Side-chain replacements in a minibinder against a Polyangiaceae response regulator

The target was a response regulator from Polyangiaceae, or possibly one domain of it.

Target sequence: MRSASGIRPGLQWGRDGSSRDVRRILVADDDATRRRLIGALLVEKYAPAVALEASCVPTALEALLVRHPDLVVADLGLSGHSQGGFRLILDAASLGVPAVVTSGPISRALEERLAELGVGWVPKGSSEQALFAAIDRALDKPRGGERGGENRKVPSGPRMHTA

Starting binder sequence: MKLSDDDKVELAREFAGDEAARDVPNSLPTFRALRILRKPDGEVTEADIEFLERAVDRFEQQAENDALSEFNRRTSRVSADAARRKLERLA

Backbone model:
């Protein structure tokens, strides 16, 4: 009956001057229904958390600069510019804020490039589990030149849990 | 991992083509200013302040430049306002 044991405990993100335990997740998407759905899913999944919602890049940029989100989930085609979401993701990455982009289909080369840079990608229409997996990868990426290369405890098998 | 300026140009080319890549060099001072804006106030150096003061002038000029897209004008206005508030706190 208890399924909470499968969730990562203690995801804490300290900010300079901030001692809040509440995660702040910026959700930038010009589709109001999708934006609200993603926000609600992430607040529940990563509780305690709040969603900072933005429907356009200028609003999202303001939130990134002054609201100090711990995670950005952005639609690549955010309104106002066909490349608007991409510019926001570059800003987040430059600031060291974990980022996940949602979009329509992209080339395999681009997908691999995003993965190399630690930026998550989720195709529109993907399952909730795909979204959570991309976010978990973005949050788990090493921040400083960590390439340990120690022996692998687990082979390259699947990461499915049955507990 | 921080992206170098060259990495940002190549990412823009890969994601959105040559037009986007040409825009990134014009945005590089913006990215440096954004990094300063998100620093804790106690970590801001004198060099950061000098850079941010110049960046405010640039953001203001861009925000009023009718030759730029509405997107670039609006993002410049956001950046100018944020930079002014930060400089006021640091004064």
């Amino acid at each position: 009956m208890r399924s909470a044991s499968g969730i990562r405990p203690g995801l804490q993100w300290g900010r300079d001057g901030s001692s809040r335990d509440v995660r702040r997740i910026l959700v930038a998407d010009d589709d109001a229904t999708r934006r609200r759905l993603i926000g609600a899913l992430l607040v529940e999944k990563y509780a305690p958390a709040v969603a900072l919602e933005a429907s356009c890049v200028p609003t999202a940029l303001e939130a990134l600069l002054v609201r100090h989100p711990d995670l950005v989930v952005a639609d690549l085609g955010l309104s106002g510019h066909s490349q608007g979401g991409f510019r926001l993701i570059l800003d987040a990455a430059s600031l060291g804020v974990p980022a996940v982009v949602t979009s329509g289909p992209i080339s395999r080369a681009l997908e691999e490039r995003l993965a190399e840079l630690g930026v998550g990608w989720v195709p529109k229409g993907s399952s909730e589990q795909a979204l959570f997996a991309a976010i978990d990868r973005a949050l788990d990426k090493p921040r400083g030149g960590e390439r340990g290369g120690e022996n692998r405890k687990v082979p390259s098998g699947p990461r499915m849990h049955t507990a | 991992m921080k992206l170098s300026d060259d990495d940002k140009v190549e990412l823009a080319r890969e994601f959105a083509g040559d037009e986007a890549a040409r825009d990134v060099p014009n945005s590089l001072p913006t990215f440096r200013a954004l990094r300063i804006l998100r620093k804790p106030d106690g970590e801001v150096t004198e060099a950061d302040i000098e850079f941010l003061e110049r960046a405010v002038d640039r953001f203001e000029q861009q925000a009023e430049n009718d030759a730029l897209s509405e997107f670039n004008r609006r993002t410049s206005r956001v950046s100018a306002d944020a930079a002014r508030r930060k400089l006021e706190r640091l004064a």

All structures and outcomes described here were computed rather than measured, and real binding may differ.

1. The first design introduced p.Lys2Arg into the starting binder, the initial template, at a loop position with no stable target contact. Computed binding was essentially unchanged. Arg2 only grazed target Ala93, and the replacement was not kept.

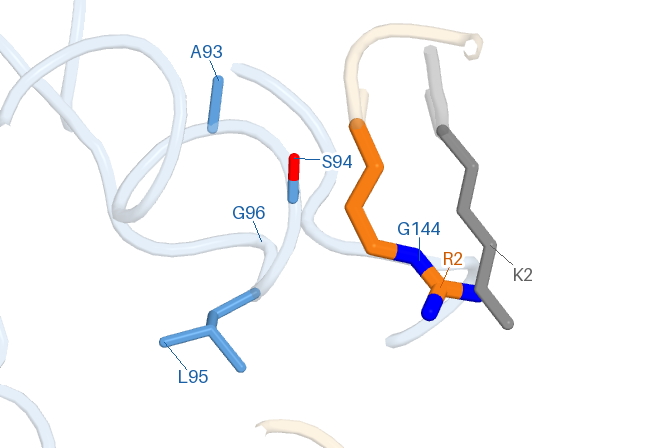
Binder p.Lys2Arg near target Ala93 and Ser94, with the old side chain gray, the new one orange and target residues blue. Each close-up shows one of several predicted models, with close polar atoms joined by dashes; the text follows the consensus of the predictions, so the two can differ.

2. In helix 4, p.Phe71Glu replaced a ring that lay against target Val57, His81, Gly84 and Arg87. This was predicted to strengthen binding greatly, and the design became the template. Glu71 touched target Val57 and Pro58 and hydrogen-bonded to Ser79, suggesting that a polar side chain suited this site better than a bulky aromatic one.

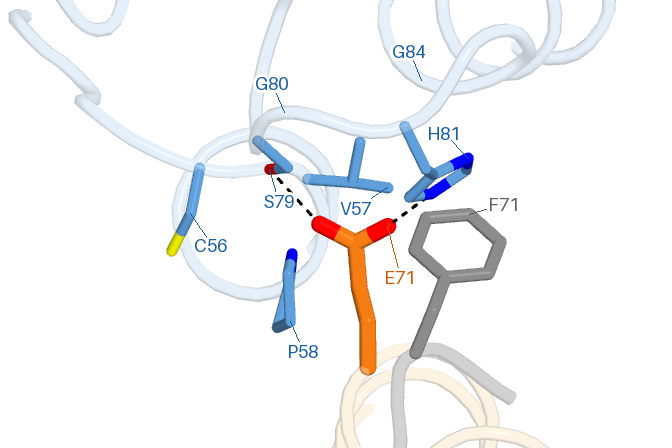
Binder p.Phe71Glu with target Val57, Pro58, Ser79 and His81.

3. The replacement p.Arg35Leu altered a helix 2 residue resting on target Ser94. The calculation disfavored it, and the template stood. Leu35 contacted target Ser94 and Leu95, but binder Leu3 lost target Ala93, which may have outweighed the added hydrophobic contact.

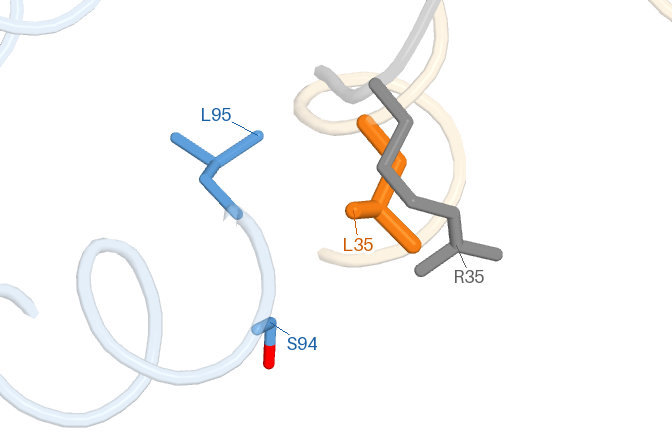
Binder p.Arg35Leu beside target Ser94 and Leu95.

4. The design p.Leu11Val/p.Glu71Asp shortened both Leu11 in helix 1, which contacted target Phe86, Arg113 and Leu117, and the glutamate bonded to target Ser79. Computed binding went down. The binder shifted, with Val11 retaining only target Arg113 and Asp71 only target Pro58. Lost reach at either position could have been responsible.

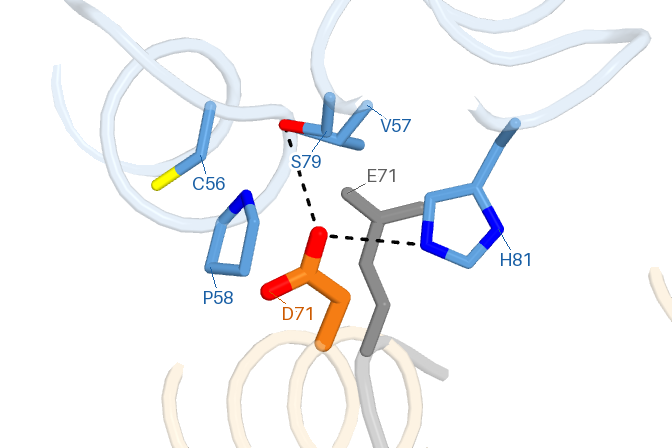
Binder p.Glu71Asp with target Val57, Pro58 and Ser79.

5. In p.Arg35Leu/p.Thr75Tyr, the arginine on target Ser94 was replaced along with a helix 4 threonine that skimmed target Val57, Pro58 and Leu61. The pair was computed to be unfavorable. Tyr75 met target Val57, Leu61 and Arg87 and hydrogen-bonded to Asp91, while Leu35 made little contact. Since Leu35 had been disfavored alone, the tyrosine's own effect remained uncertain.

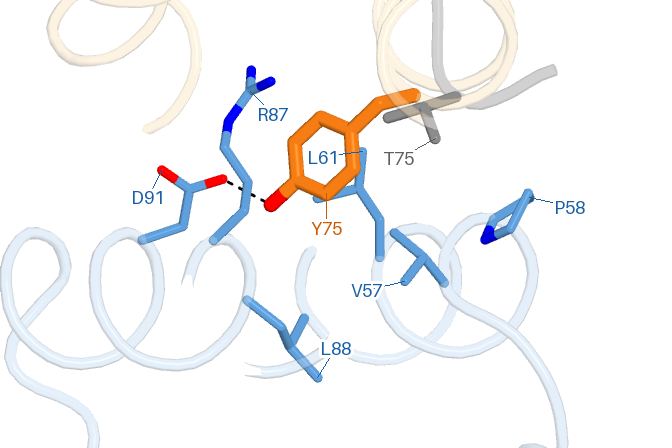
Binder p.Thr75Tyr among target Val57, Leu61, Arg87 and Asp91.

6. The design p.Lys2Arg/p.Lys8Met changed the unengaged Lys2 and, in helix 1, Lys8, which touched target Leu90 and hydrogen-bonded to Ser94. Computed binding went up sharply, and both replacements entered the template. Met8 lay against target Leu90 and Ser94, Arg2 reached Ser94, and binder Leu3 formed a main-chain hydrogen bond with target Ala93. Arg2 alone had been neutral, so the gain probably came from placing uncharged methionine beside a leucine, although cooperation was possible.

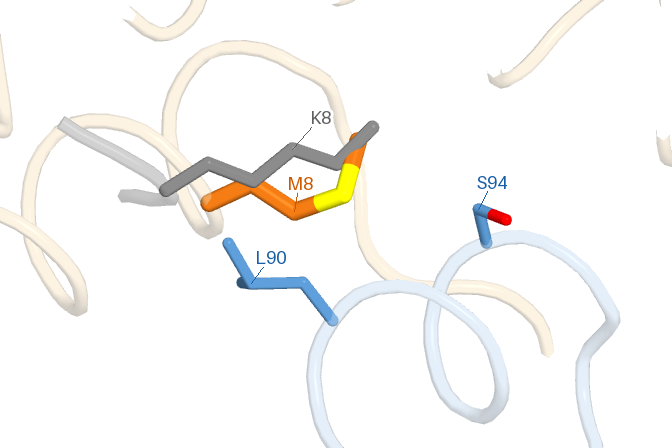
Binder p.Lys8Met beside target Leu90 and Ser94.

7. Next, p.Glu14Lys/p.Ala16Ser reversed a helix 1 charge adjoining target Leu110 and Arg113 and altered a loop alanine that grazed target Gln83. It was predicted to diminish binding severely. Both new residues kept those contacts, but binder Leu3 lost its main-chain bond. Repulsion between Lys14 and target Arg113 was a plausible cause, despite new salt bridges to that arginine from binder Asp7 and Glu10; Ser16 may also have contributed.

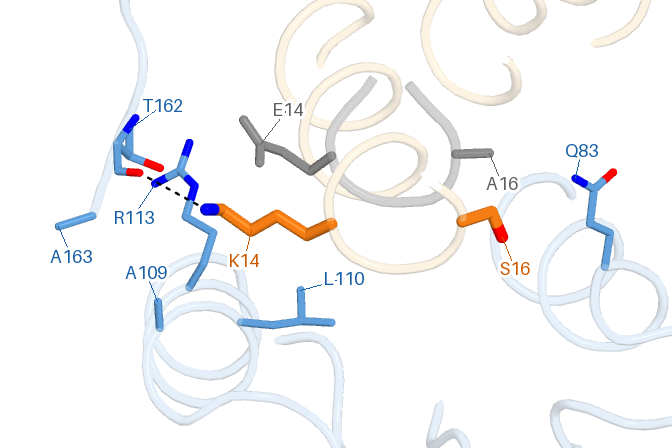
Binder p.Glu14Lys/p.Ala16Ser with target Gln83, Leu110 and Arg113.

8. In helix 2, p.Arg38Leu removed an arginine that lay along target Leu65 and Leu95 and hydrogen-bonded to His68. The calculation strongly disfavored it. Leu38 settled among target Leu64, Leu65, Leu88, Ala92 and Leu95, but the binder moved, losing His68 and the hold of its Leu3 on target Ala93. The new hydrophobic packing apparently came at the expense of the wider fit.

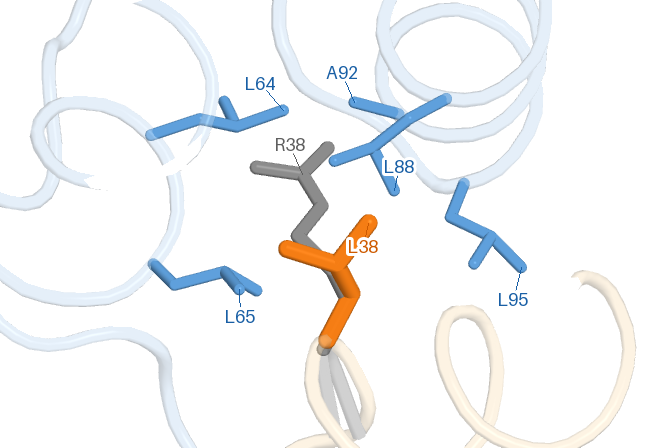
Binder p.Arg38Leu near target Leu64, Leu65 and Leu95, with the old binder superposed on the new pose.

9. The design p.Asp7Glu/p.Pro25Met lengthened a helix 1 acid touching target Leu117 and replaced a helix 2 proline with no lasting target contact. It was predicted to boost binding and became the template. Glu7 still touched Leu117, Met25 remained unengaged, and binder Arg35 gained a hydrogen bond to target Ser94, while some packing elsewhere was lost. These contacts did not clearly explain the gain, though both new residues generally suit helices better.

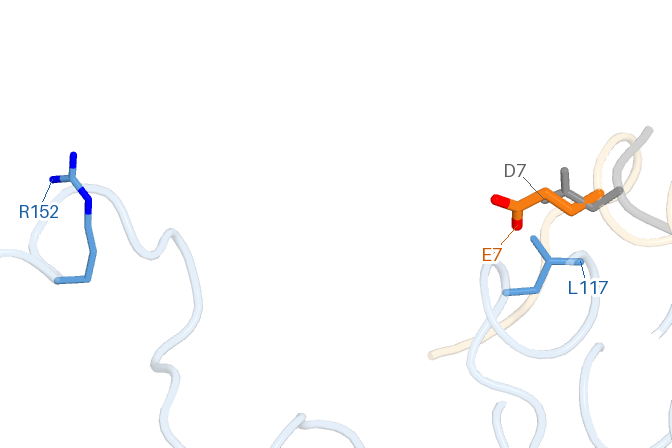
Binder p.Asp7Glu with target Leu117 and Arg152.

10. With p.Phe31Leu, helix 2 gave up a ring spanning target Arg87, Leu90, Asp91 and Ser94. Computed binding went down steeply. Leu31 reached only Asp91, and the binder shifted, separating its Leu3 from target Ala93 and its Glu7 from target Leu117. The broad ring probably held the binder in register.

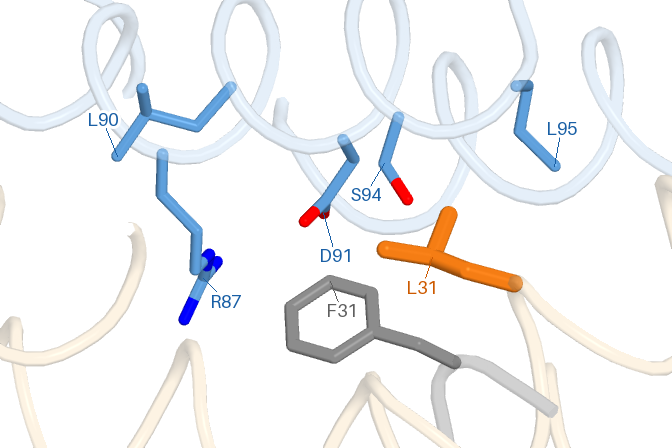
Binder p.Phe31Leu facing target Arg87, Leu90, Asp91 and Ser94.

11. In helix 4, p.Arg74Gln/p.Asp81Lys changed an arginine lying on target Pro58 and an aspartate without a steady partner. The calculation was indifferent, so the template was retained. Gln74 preserved the Pro58 contact, and Lys81 only brushed target Glu62, suggesting that charge mattered little here.

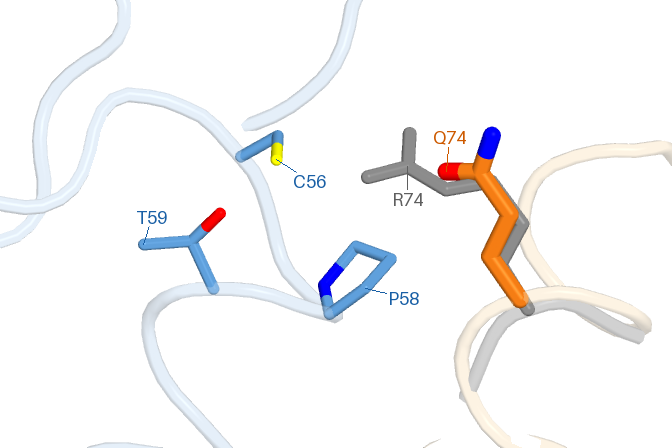
Binder p.Arg74Gln near target Cys56, Pro58 and Thr59.

12. The design p.Arg38Phe/p.Glu71Thr replaced the arginine hydrogen-bonded to target His68 and the Leu64 backbone, and the glutamate bonded to target Ser79. Predicted binding stayed level, and neither replacement was kept. Phe38 contacted target His68, Leu95 and Val97, Thr71 retained target Val57 and Pro58, and binder Thr75 packed more closely. The hydrogen bonds thus seemed replaceable, although opposing effects could have cancelled.

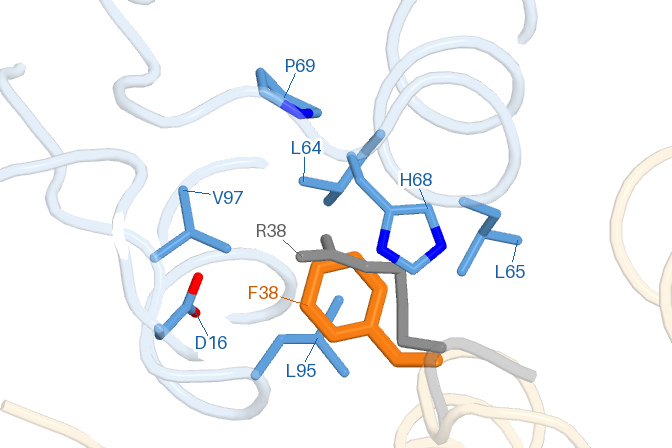
Binder p.Arg38Phe among target His68, Leu95 and Val97.

13. The replacement p.Ser27Glu involved a helix 2 serine in marginal contact with target Arg87. Computed binding hardly moved, leaving the template as it was. Glu27 formed a salt bridge with Arg87, whose benefit was perhaps offset by the cost of shedding water.

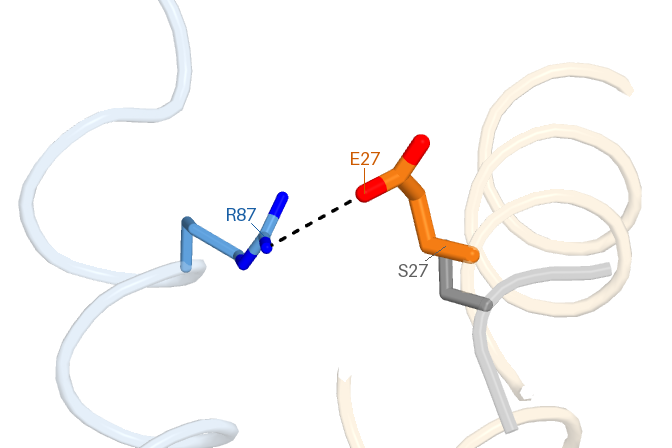
Binder p.Ser27Glu beside target Arg87.

14. In p.Val24Ala/p.Phe31Met, both original helix 2 residues touched target Leu90, with Phe31 also covering Arg87, Asp91 and Ser94. The design was computed to be highly unfavorable. The binder shifted, Ala24 made no stable contact, and Met31 kept only target Asp91. This resembled the effect of Leu31 and again suggested a need for the ring, though Ala24's share was unresolved.

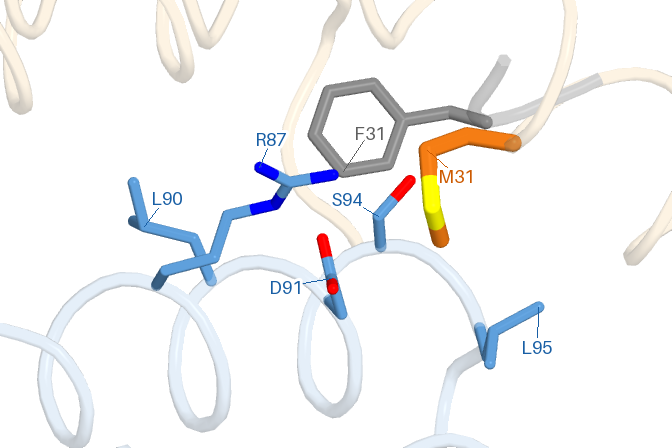
Binder p.Phe31Met with target Arg87, Leu90, Asp91 and Ser94.

15. The design p.Ala16Thr/p.Thr30Trp enlarged residues that lightly touched target Gln83 and Arg87, respectively. It was predicted to weaken binding. Neither larger side chain gained contact; binder Leu34 regained target Leu61, while binder Arg35 lost its hydrogen bond to target Ser94. The contacts offered no clear cause.

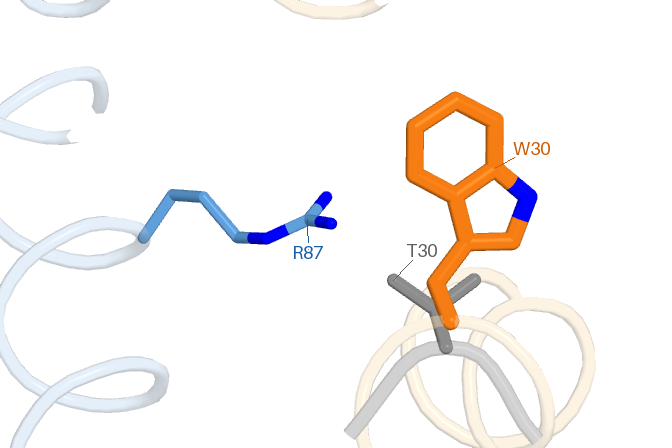
Binder p.Thr30Trp near target Arg87.

16. The design p.Phe15Leu/p.Phe31Arg replaced the helix 1 ring contacting target Leu76, Gln83, Phe86 and Leu110, and the helix 2 ring over target Arg87, Leu90, Asp91 and Ser94. Computed binding went down markedly. Leu15 kept only Leu110, and Arg31 touched Leu90 and formed a salt bridge with Asp91 but approached the positive Arg87. Lost aromatic packing and charge repulsion were both plausible causes.

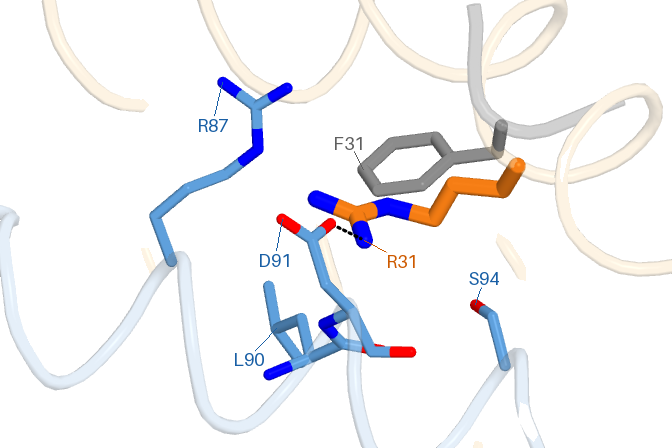
Binder p.Phe31Arg facing target Arg87, Leu90 and Asp91.

The best design overall was design 9, carrying p.Lys2Arg/p.Asp7Glu/p.Lys8Met/p.Pro25Met/p.Phe71Glu. It was predicted to bind far better than the starting binder, with a confidently modelled interface.

Final binder sequence: MRLSDDEMVELAREFAGDEAARDVMNSLPTFRALRILRKPDGEVTEADIEFLERAVDRFEQQAENDALSEENRRTSRVSADAARRKLERLA

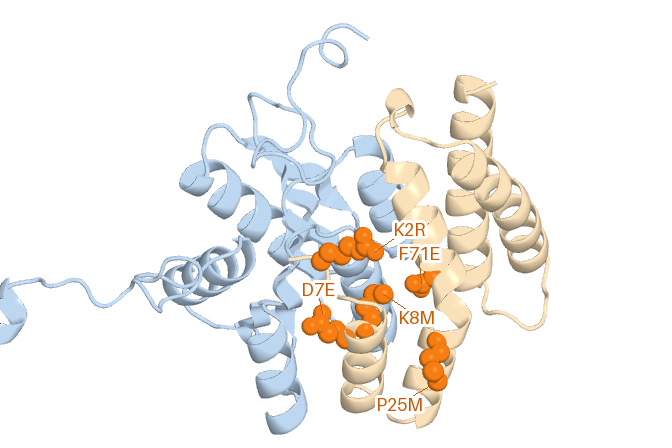
The final complex, with the target pale blue, the binder pale orange and side chains differing from the start as orange spheres.

The predictions favored a binder that covered target Phe86, Leu90 and their neighbors with large nonpolar side chains. The evidence was clearest for binder Phe31, followed by Met8; Leu11, Phe15 and Val24 were shortened only in paired replacements, all disfavored. Binder position 38 appeared to need a side chain reaching target His68, such as arginine or possibly phenylalanine, and position 71 a polar one such as glutamate. Arginine was preferred to leucine at position 35.

The calculations argued against trimming the nonpolar core and, more tentatively, against placing positive charge beside target Arg87 or Arg113, while an added peripheral salt bridge brought no predicted gain. They also favored preserving the main-chain bond between binder Leu3 and target Ala93, which every strongly disfavored design had lost.